# What a Helix-Turn-Helix Surface Asks of a Minibinder

The binder covers a surface built from two helices, the start of a third, and the loops beside them. Greasy leucines sit at its centre. Around them lie glutamines, a positively charged arginine loop, and a second loop that ends in a valine and an aspartate. The target is a helix-turn-helix domain-containing protein from Chloroflexota, and the binder is an 83-residue minibinder.

Target: MRGPKPAYPIALTVEEAQQLQQLVRAHRTPQTLAMRARIILTAHAHPEQSNQQIAEAVSTTDRTVRAWRGRWVKTHSLVDAPRSGAPRRFSPSGARASHSHRL

Starting binder: MAERAAGYTEEEVRDGEKVARALAQMAANNLKRALADPELSEEEKERRRRAFRRFLEIIREAKRRGDYDPAIKAFMERIDMLP

In silico complex, binder last:
Amino acid sequence: MRGPKPAYPIALTVEEAQQLQQLVRAHRTPQTLAMRARIILTAHAHPEQSNQQIAEAVSTTDRTVRAWRGRWVKTHSLVDAPRSGAPRRFSPSGARASHSHRL
Amino acid sequence: MAERAAGYTEEEVRDGEKVARALAQMAANNLKRALADPELSEEEKERRRRAFRRFLEIIREAKRRGDYDPAIKAFMERIDMLP
């Protein structure tokens, strides 16, 4: 139970690593998504690196690296989910303005 | 079949296809994890199956049009496609 540096160890299958690599290599990948993919790929390839070392490698902050590692482990998602969607309590309160139109 | 590249070069269509394929696999993995989660209700699991199926439809249409940008955008806005 010796908490080594990576609080969220990343263990990708071969297929997961390949899909993330495609995201990084493709020119049509949004830059935010590509950076997040690089975080996860680097953590997978270098499990001993600290979040700060990864942050330097992908040109971001330690806080951002830790956030996306945690989100990946829990959801396998690279999308910024505002989590304002509440805990999984599903309520049909229809009058929800989910189409805030400021998109 | 893939000759339906509507105005994009073959390279651009292939680049978008690589992205969409990676996103589809990621969405499939998310669904697999959700279906195995005992904390999720059966109704929630059904909603996630439906959202994934809808995402695959978006990808299918993108393939017909030779333009995967709508699928990439759909992924970025609701990768979970479940809530």
């Amino acid at each position: 139970m010796r908490g080594p540096k990576p609080a969220y160890p990343i263990a990708l299958t071969v297929e997961e690593a390949q899909q993330l690599q495609q995201l990084v290599r493709a020119h049509r990948t949004p830059q935010t998504l590509a950076m997040r993919a690089r975080i996860i790929l680097t953590a997978h390839a270098h499990p001993e690196q600290s979040n700060q070392q990864i942050a330097e490698a992908v040109s971001t902050t330690d806080r951002t690296v830790r956030a996306w590692r945690g989100r990946w482990v829990k959801t396998h998602s690279l999308v910024d989910a505002p989590r304002s969607g509440a805990p999984r309590r599903f309520s049909p309160s229809g009058a929800r303005a989910s189409h805030s139109h400021r998109l | 079949m893939a000759e339906r590249a509507a105005g994009y070069t073959e390279e651009e269509v292939r680049d978008g296809e690589k992205v969409a394929r990676a996103l589809a696999q990621m969405a499939a993995n998310n669904l697999k994890r959700a279906l195995a989660d005992p904390e999720l209700s059966e109704e929630e699991k059904e909603r996630r199956r439906r959202a994934f199926r809808r995402f695959l439809e978006i990808i299918r249409e993108a393939k017909r049009r030779g333009d995967y940008d709508p699928a990439i955008k759909a992924f970025m806005e609701r990768i979970d496609m479940l809530p």

These are computer predictions: structures and outcomes alike come from a model's judgement of the interface, and nothing here is measured.

In the starting model, binder helix 1 lies across target residues Gln19, Gln22 and Leu23, using Ala22, Leu23, Gln25 and Met26. Near its beginning, binder Asp15 hydrogen-bonds to the backbone of target His27 and Arg28. Binder helix 3 brings Asp69 to Arg28 as a salt bridge, and sets Ile72, Phe75 and Met76 against Pro30, Leu33 and Val79. Each mutant below is compared with the parent sequence, meaning the best design so far.

## Ile79→Gln

Consider Ile79→Gln, in the loop after binder helix 3. Relative to the parent sequence, the predicted affinity of this mutant is neither raised nor lowered, so Ile79 stays. Ile79 rests against target Val79, and Gln79 has no lasting partner. The pose shifts: binder Val19 gains Arg28 and Thr29, while Met76 leaves Pro30. Perhaps these gains offset the lost greasy contact.

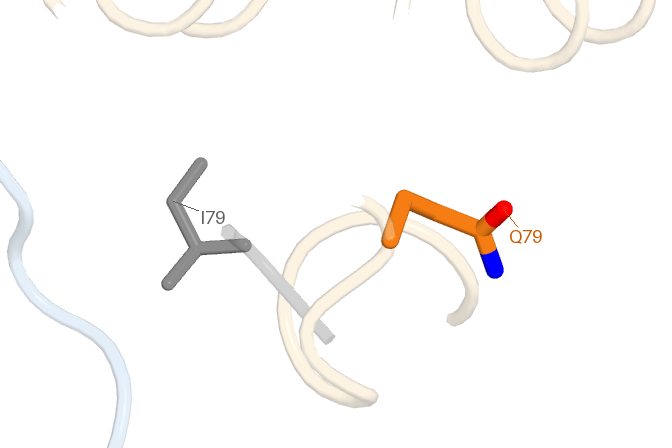
Close-up of Ile79→Gln, old side chain gray and new one orange, with the old binder laid onto the new pose; target residues would be blue, but none is close enough to draw. Only one of the repeated predictions is pictured each time, with dashes for its possible hydrogen bonds; the description keeps to bonds found in a majority of the models.

## Asp15→Lys

Incorporating Asp15→Lys, on helix 1, is predicted to reduce affinity, so the parent sequence keeps Asp15. The aspartate touches target Ala26 and Arg28 and hydrogen-bonds to the backbone of His27 and Arg28. With lysine, the model finds no arrangement it trusts, so there are no new contacts to read. A likely reason is charge: the replacement puts a positive group where a negative one faced Arg28.

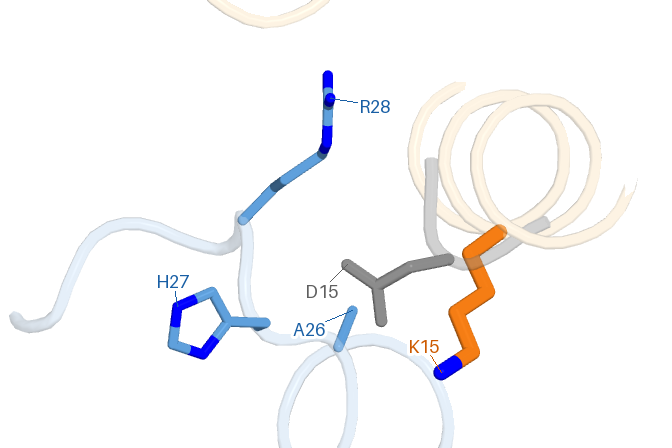
Close-up of Asp15→Lys with target Ala26, His27 and Arg28.

## Glu12→Asp

Bearing the Glu12→Asp replacement, early in helix 1, the binder is predicted to bind the target more strongly, and Asp12 joins the parent sequence. Glu12 only grazes target Arg28. Asp12 lies against Arg28 and hydrogen-bonds to His27, in a slightly different pose. Both side chains are acidic, so the benefit probably comes from the shorter one fitting this pose better, not from a change of charge.

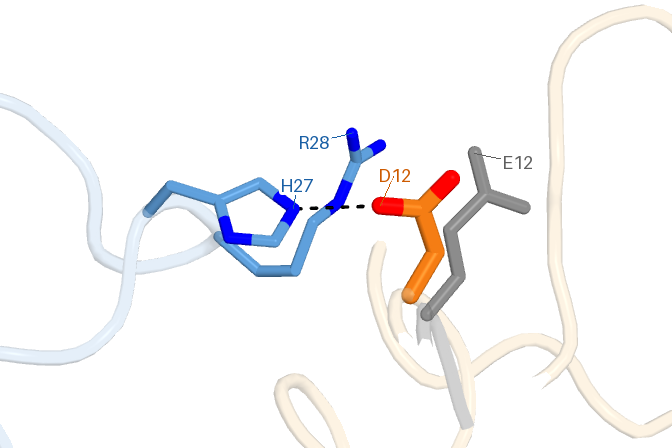
Close-up of Glu12→Asp with target His27 and Arg28.

## Val19→Gln

In silico, the affinity of the Val19→Gln mutant declines a long way relative to the parent sequence, and Val19 is retained. This residue sits on helix 1, where the valine touches target Thr29. The glutamine mutant yields no dependable pose. Glutamine is longer and polar, which may suit this spot less well than a compact greasy side chain.

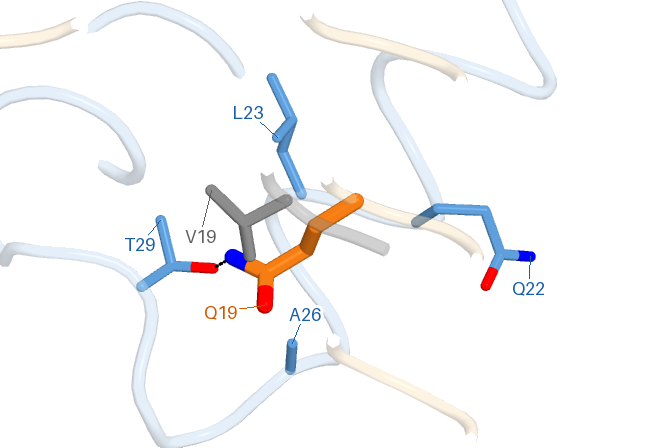
Close-up of Val19→Gln with target Gln22, Leu23, Ala26 and Thr29.

## Ile79→Pro

Consider Ile79→Pro, a second replacement in the loop after helix 3. Relative to the parent sequence, the predicted affinity of this mutant is raised by a wide margin, and Pro79 is carried forward. Ile79 touches target Val79 and Asp80; Pro79 holds neither. As the pose shifts, Ala22 moves from Leu23 to Gln22, Met26 gains Gln19, and Ile72 gains Arg28. These are modest exchanges, and the contacts alone do not explain so large a gain.

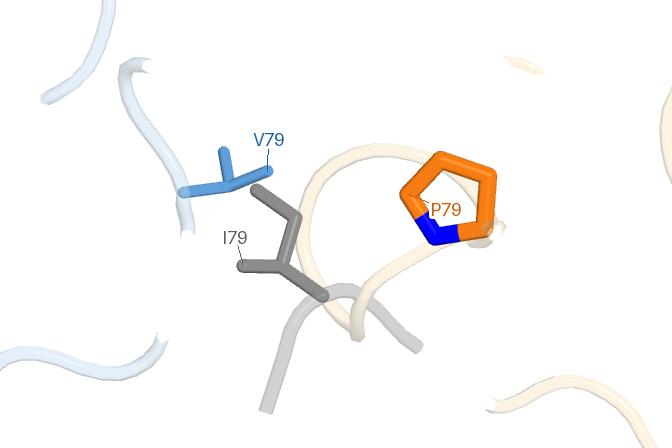
Close-up of Ile79→Pro with target Val79, the old binder laid onto the new pose.

## Tyr8→Glu/Ala51→Arg/Arg78→Phe

Incorporating Tyr8→Glu/Ala51→Arg/Arg78→Phe is predicted to reduce affinity sharply, and none of the three is kept. Tyr8, in the loop before helix 1, rests on target Arg28; Glu8 forms a salt bridge with it. Position 51, on helix 2, touches nothing before or after. Arg78, in the loop after helix 3, gives up Val79 and Asp80 when it becomes phenylalanine, and Phe75 also leaves Leu33. Those losses may outweigh the new salt bridge, but the mutant cannot say which replacement does the harm.

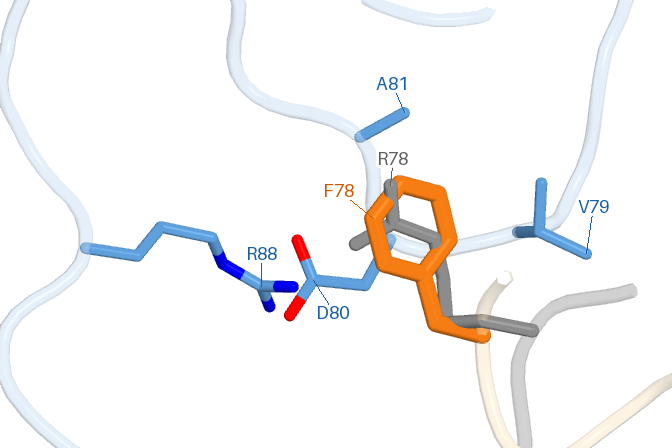
Close-up of Arg78→Phe with target Val79, Asp80, Ala81 and Arg88, the old binder laid onto the new pose.

## Asp15→Tyr

Bearing the Asp15→Tyr replacement, the binder is predicted to bind the target much less strongly, so Asp15 remains. Again the aspartate's contacts with Ala26, His27 and Arg28 are at stake, and again no reliable pose emerges. Tyrosine is bulky and uncharged. Like lysine, it lacks the negative charge that suits Arg28, which is probably part of the problem.

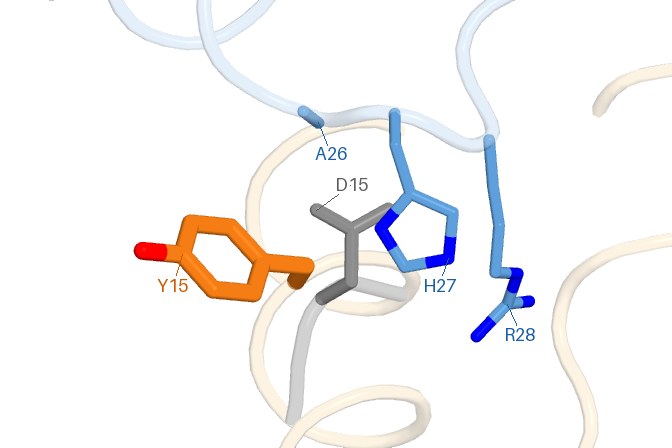
Close-up of Asp15→Tyr with target Ala26, His27 and Arg28.

## Ala22→Arg/Leu23→Asn/Phe75→Met

In silico, the affinity of the Ala22→Arg/Leu23→Asn/Phe75→Met mutant falls far below that of the parent sequence, which stands unchanged. On helix 1, Ala22 touches target Gln19 and Gln22, and Leu23 meets the target's own Leu23. On helix 3, Phe75 covers Leu33 and Val79. The mutant's pose is too uncertain to interpret. Putting charged and polar groups near leucines is a plausible fault, but the three replacements are not separated here.

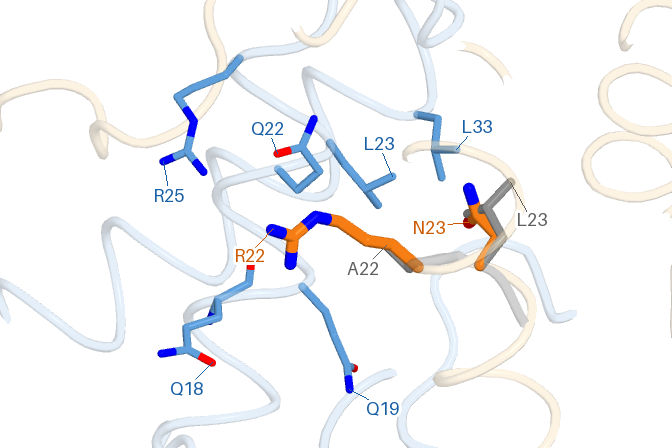
Close-up of Ala22→Arg and Leu23→Asn, the mutant laid onto the earlier pose, with target Gln18, Gln19, Gln22, Leu23, Arg25 and Leu33.

## Gln25→Leu

Consider Gln25→Leu, on helix 1. Relative to the parent sequence, the predicted affinity of this mutant is strongly lowered, and Gln25 stays. Leu25 keeps the contact with target Gln19 and adds Glu15, so the residue itself touches more than before. Elsewhere, binder Arg33 loses its salt bridge with Glu16 and Met26 leaves Gln19. A greasy side chain beside polar Gln19 and Glu15 is probably a poor match.

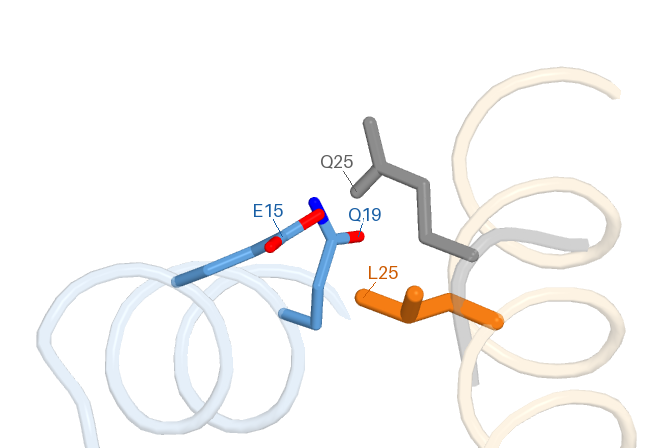
Close-up of Gln25→Leu with target Glu15 and Gln19.

## Tyr8→Arg

Incorporating Tyr8→Arg is predicted to reduce affinity greatly, so the parent sequence retains Tyr8. The tyrosine rests on target Arg28, and its replacement places a second positive charge close by. Repulsion between the two arginines is the likely reason. The Arg33 salt bridge with Glu16 and the Arg78 contact with Val79 also disappear.

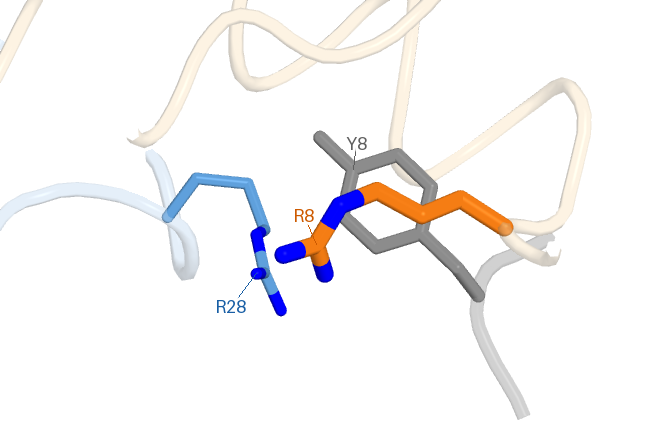
Close-up of Tyr8→Arg with target Arg28, the old binder laid onto the new pose.

## Asp15→Met/Asn30→Thr/Arg78→Tyr

Bearing the Asp15→Met/Asn30→Thr/Arg78→Tyr replacements, the binder is predicted to bind the target far less strongly, and all three are dropped. Asp15 holds the arginine loop, Asn30 on helix 1 hydrogen-bonds to the backbone of target His76, and Arg78 touches Val79 and Asp80. No new contact can be read with confidence. Loss of the negative charge at position 15 fits the earlier mutants there, but the other two changes may contribute.

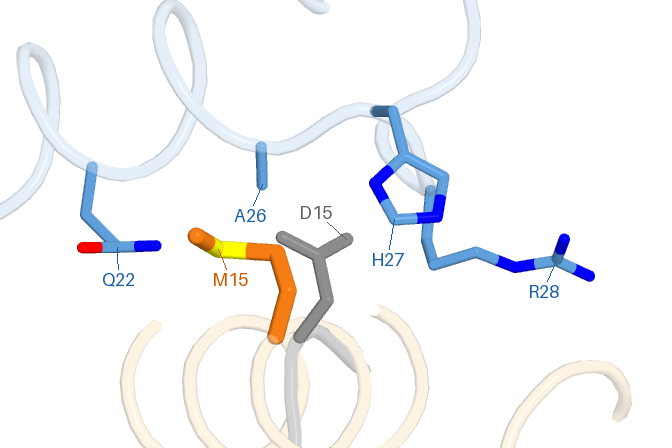
Close-up of Asp15→Met, the mutant laid onto the earlier pose, with target Gln22, Ala26, His27 and Arg28.

## Phe75→Met

In silico, the affinity of the Phe75→Met mutant drops well below that of the parent sequence, so Phe75 is kept. Here the helix 3 change stands alone. Phenylalanine covers target Leu33 and Val79; methionine merely skims Val79. The pose moves, and binder Leu23 and Met26 lose their contacts with Leu23 and Leu78. Methionine is greasy too, so the broad aromatic ring is probably what this spot misses.

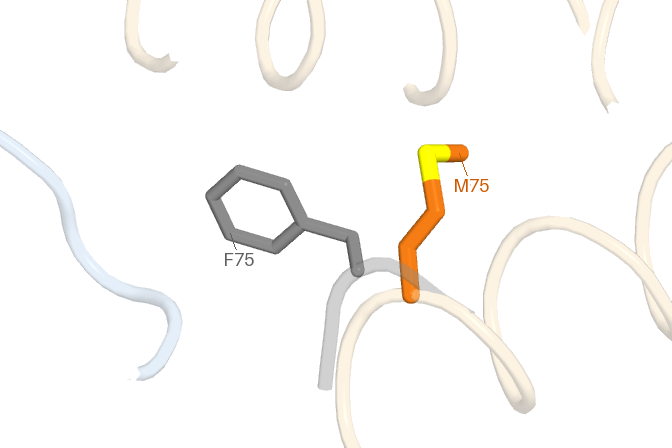
Close-up of Phe75→Met, the old binder laid onto the new pose, with no target residue close enough to draw.

## Met76→Leu

Consider Met76→Leu, next door on helix 3. Relative to the parent sequence, the predicted affinity of this mutant is lowered, and Met76 stays. Both side chains are greasy, and both touch target Pro30 and Leu33. The one recorded loss is distant: Asp15 no longer hydrogen-bonds to the backbone of Arg28. The local contacts do not explain the decline.

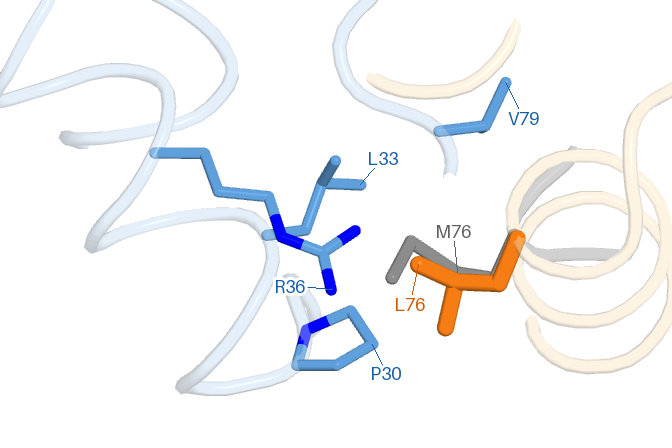
Close-up of Met76→Leu with target Pro30, Leu33, Arg36 and Val79, the old binder laid onto the new pose.

## Val19→Pro/Asn29→Phe/Phe75→His

Incorporating Val19→Pro/Asn29→Phe/Phe75→His is predicted to reduce affinity severely, and the parent sequence is unchanged. On helix 1, Val19 lies lightly near target Leu23, Ala26 and Thr29, and Asn29 brushes Gln19. Phe75 covers Leu33 and Val79. The model gives no firm pose. Histidine is more polar than phenylalanine, a possible drawback beside Leu33, but the blame cannot be divided.

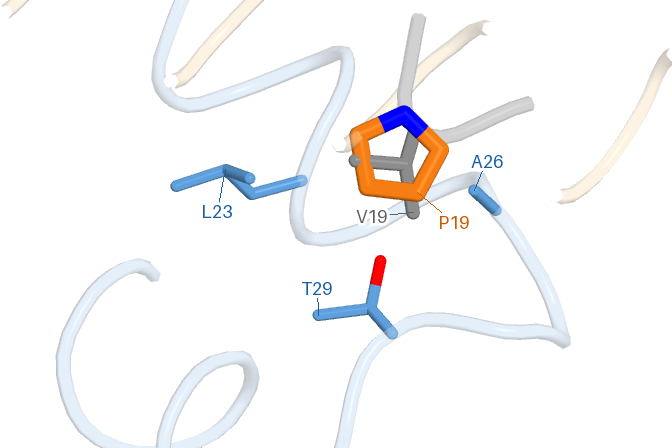
Close-up of Val19→Pro with target Leu23, Ala26 and Thr29.

## Asp69→Phe

Bearing the Asp69→Phe replacement, at the start of helix 3, the binder is predicted to bind the target less strongly, and Asp69 is retained. Phe69 touches target Arg28 and Thr29, but the salt bridge with Arg28 is gone. Asp15 also loses its hydrogen bonds to the backbone of His27 and Arg28, although Leu23 gains Leu33 and Val79. Losing a negative charge opposite Arg28 probably costs more than the new contacts return.

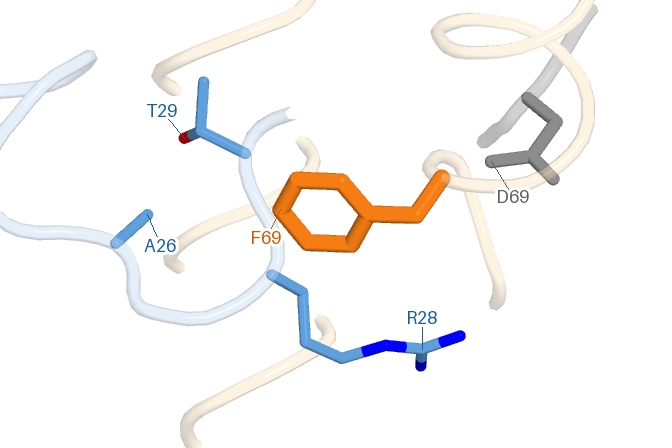
Close-up of Asp69→Phe with target Ala26, Arg28 and Thr29.

## Asp12→Glu/Ala22→Val/Leu40→Met

In silico, the affinity of the Asp12→Glu/Ala22→Val/Leu40→Met mutant improves over the parent sequence, and all three replacements are adopted. Position 12 only brushes target Arg28 with either acid. Val22 keeps Gln19 and Gln22 and adds Leu23, while position 40, in a loop, touches nothing in either form. The larger greasy side chain at 22 is a plausible source of the gain, but it is not tested alone.

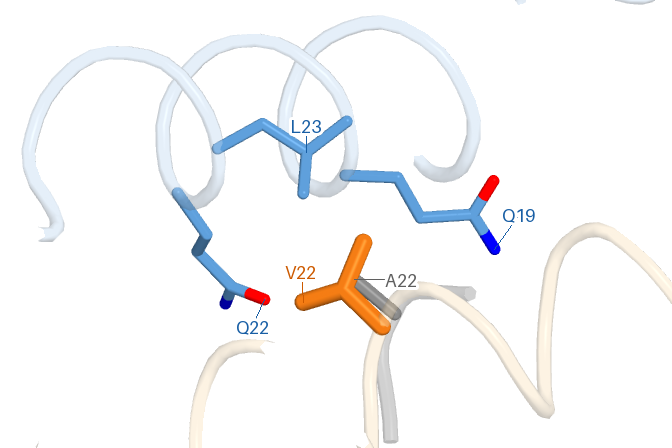
Close-up of Ala22→Val with target Gln19, Gln22 and Leu23.

## The best design

The last mutant is the overall best, with a predicted affinity far above the starting design's. Position 12 is back to glutamate, so the two differ only by Ala22→Val, Leu40→Met and Ile79→Pro.

Final binder: MAERAAGYTEEEVRDGEKVARVLAQMAANNLKRALADPEMSEEEKERRRRAFRRFLEIIREAKRRGDYDPAIKAFMERPDMLP

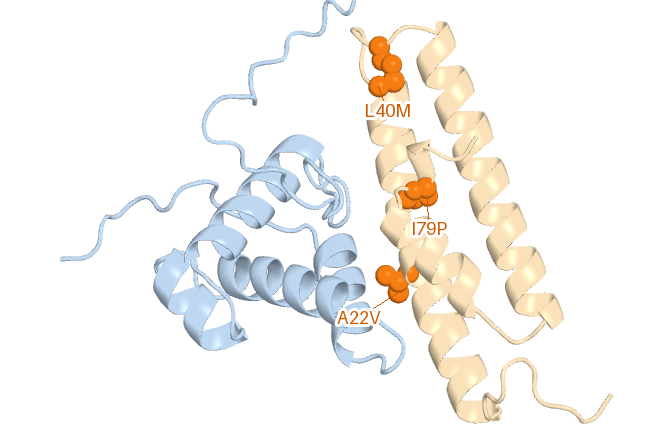
The whole final complex, target pale blue and binder pale orange, with side chains that differ from the start as orange spheres.

## What this target wants from a binder

The predictions favor negative charge around target Arg28. Asp15 is the clearest case: lysine and tyrosine each fail alone, and methionine fails in a group. Asp69 matters as well, since phenylalanine touches the same arginine yet does worse. At position 12 either acid is tolerated, and the preference between them is unsettled. Tyr8 suits the same arginine; avoid a positive charge there. Glutamate at 8 is seen only in a failing group.

The greasy centre needs shape as well as oiliness. Keep Phe75, since methionine alone is much worse, and keep Met76 over leucine. Position 19 favors valine over glutamine. Position 22 appears to welcome a small greasy residue such as valine, though only grouped mutants test it. Gln25 should stay polar, beside Gln19 and Glu15.

At position 79, proline is strongly favored while glutamine changes nothing, for reasons the contacts leave open. Arg33 and Ile72 also touch the target in the final model, bridging to Glu16 and resting on Pro30, but neither is varied. Arg78, which pairs with Asp80, is changed only in failing groups, so keeping it is the cautious choice.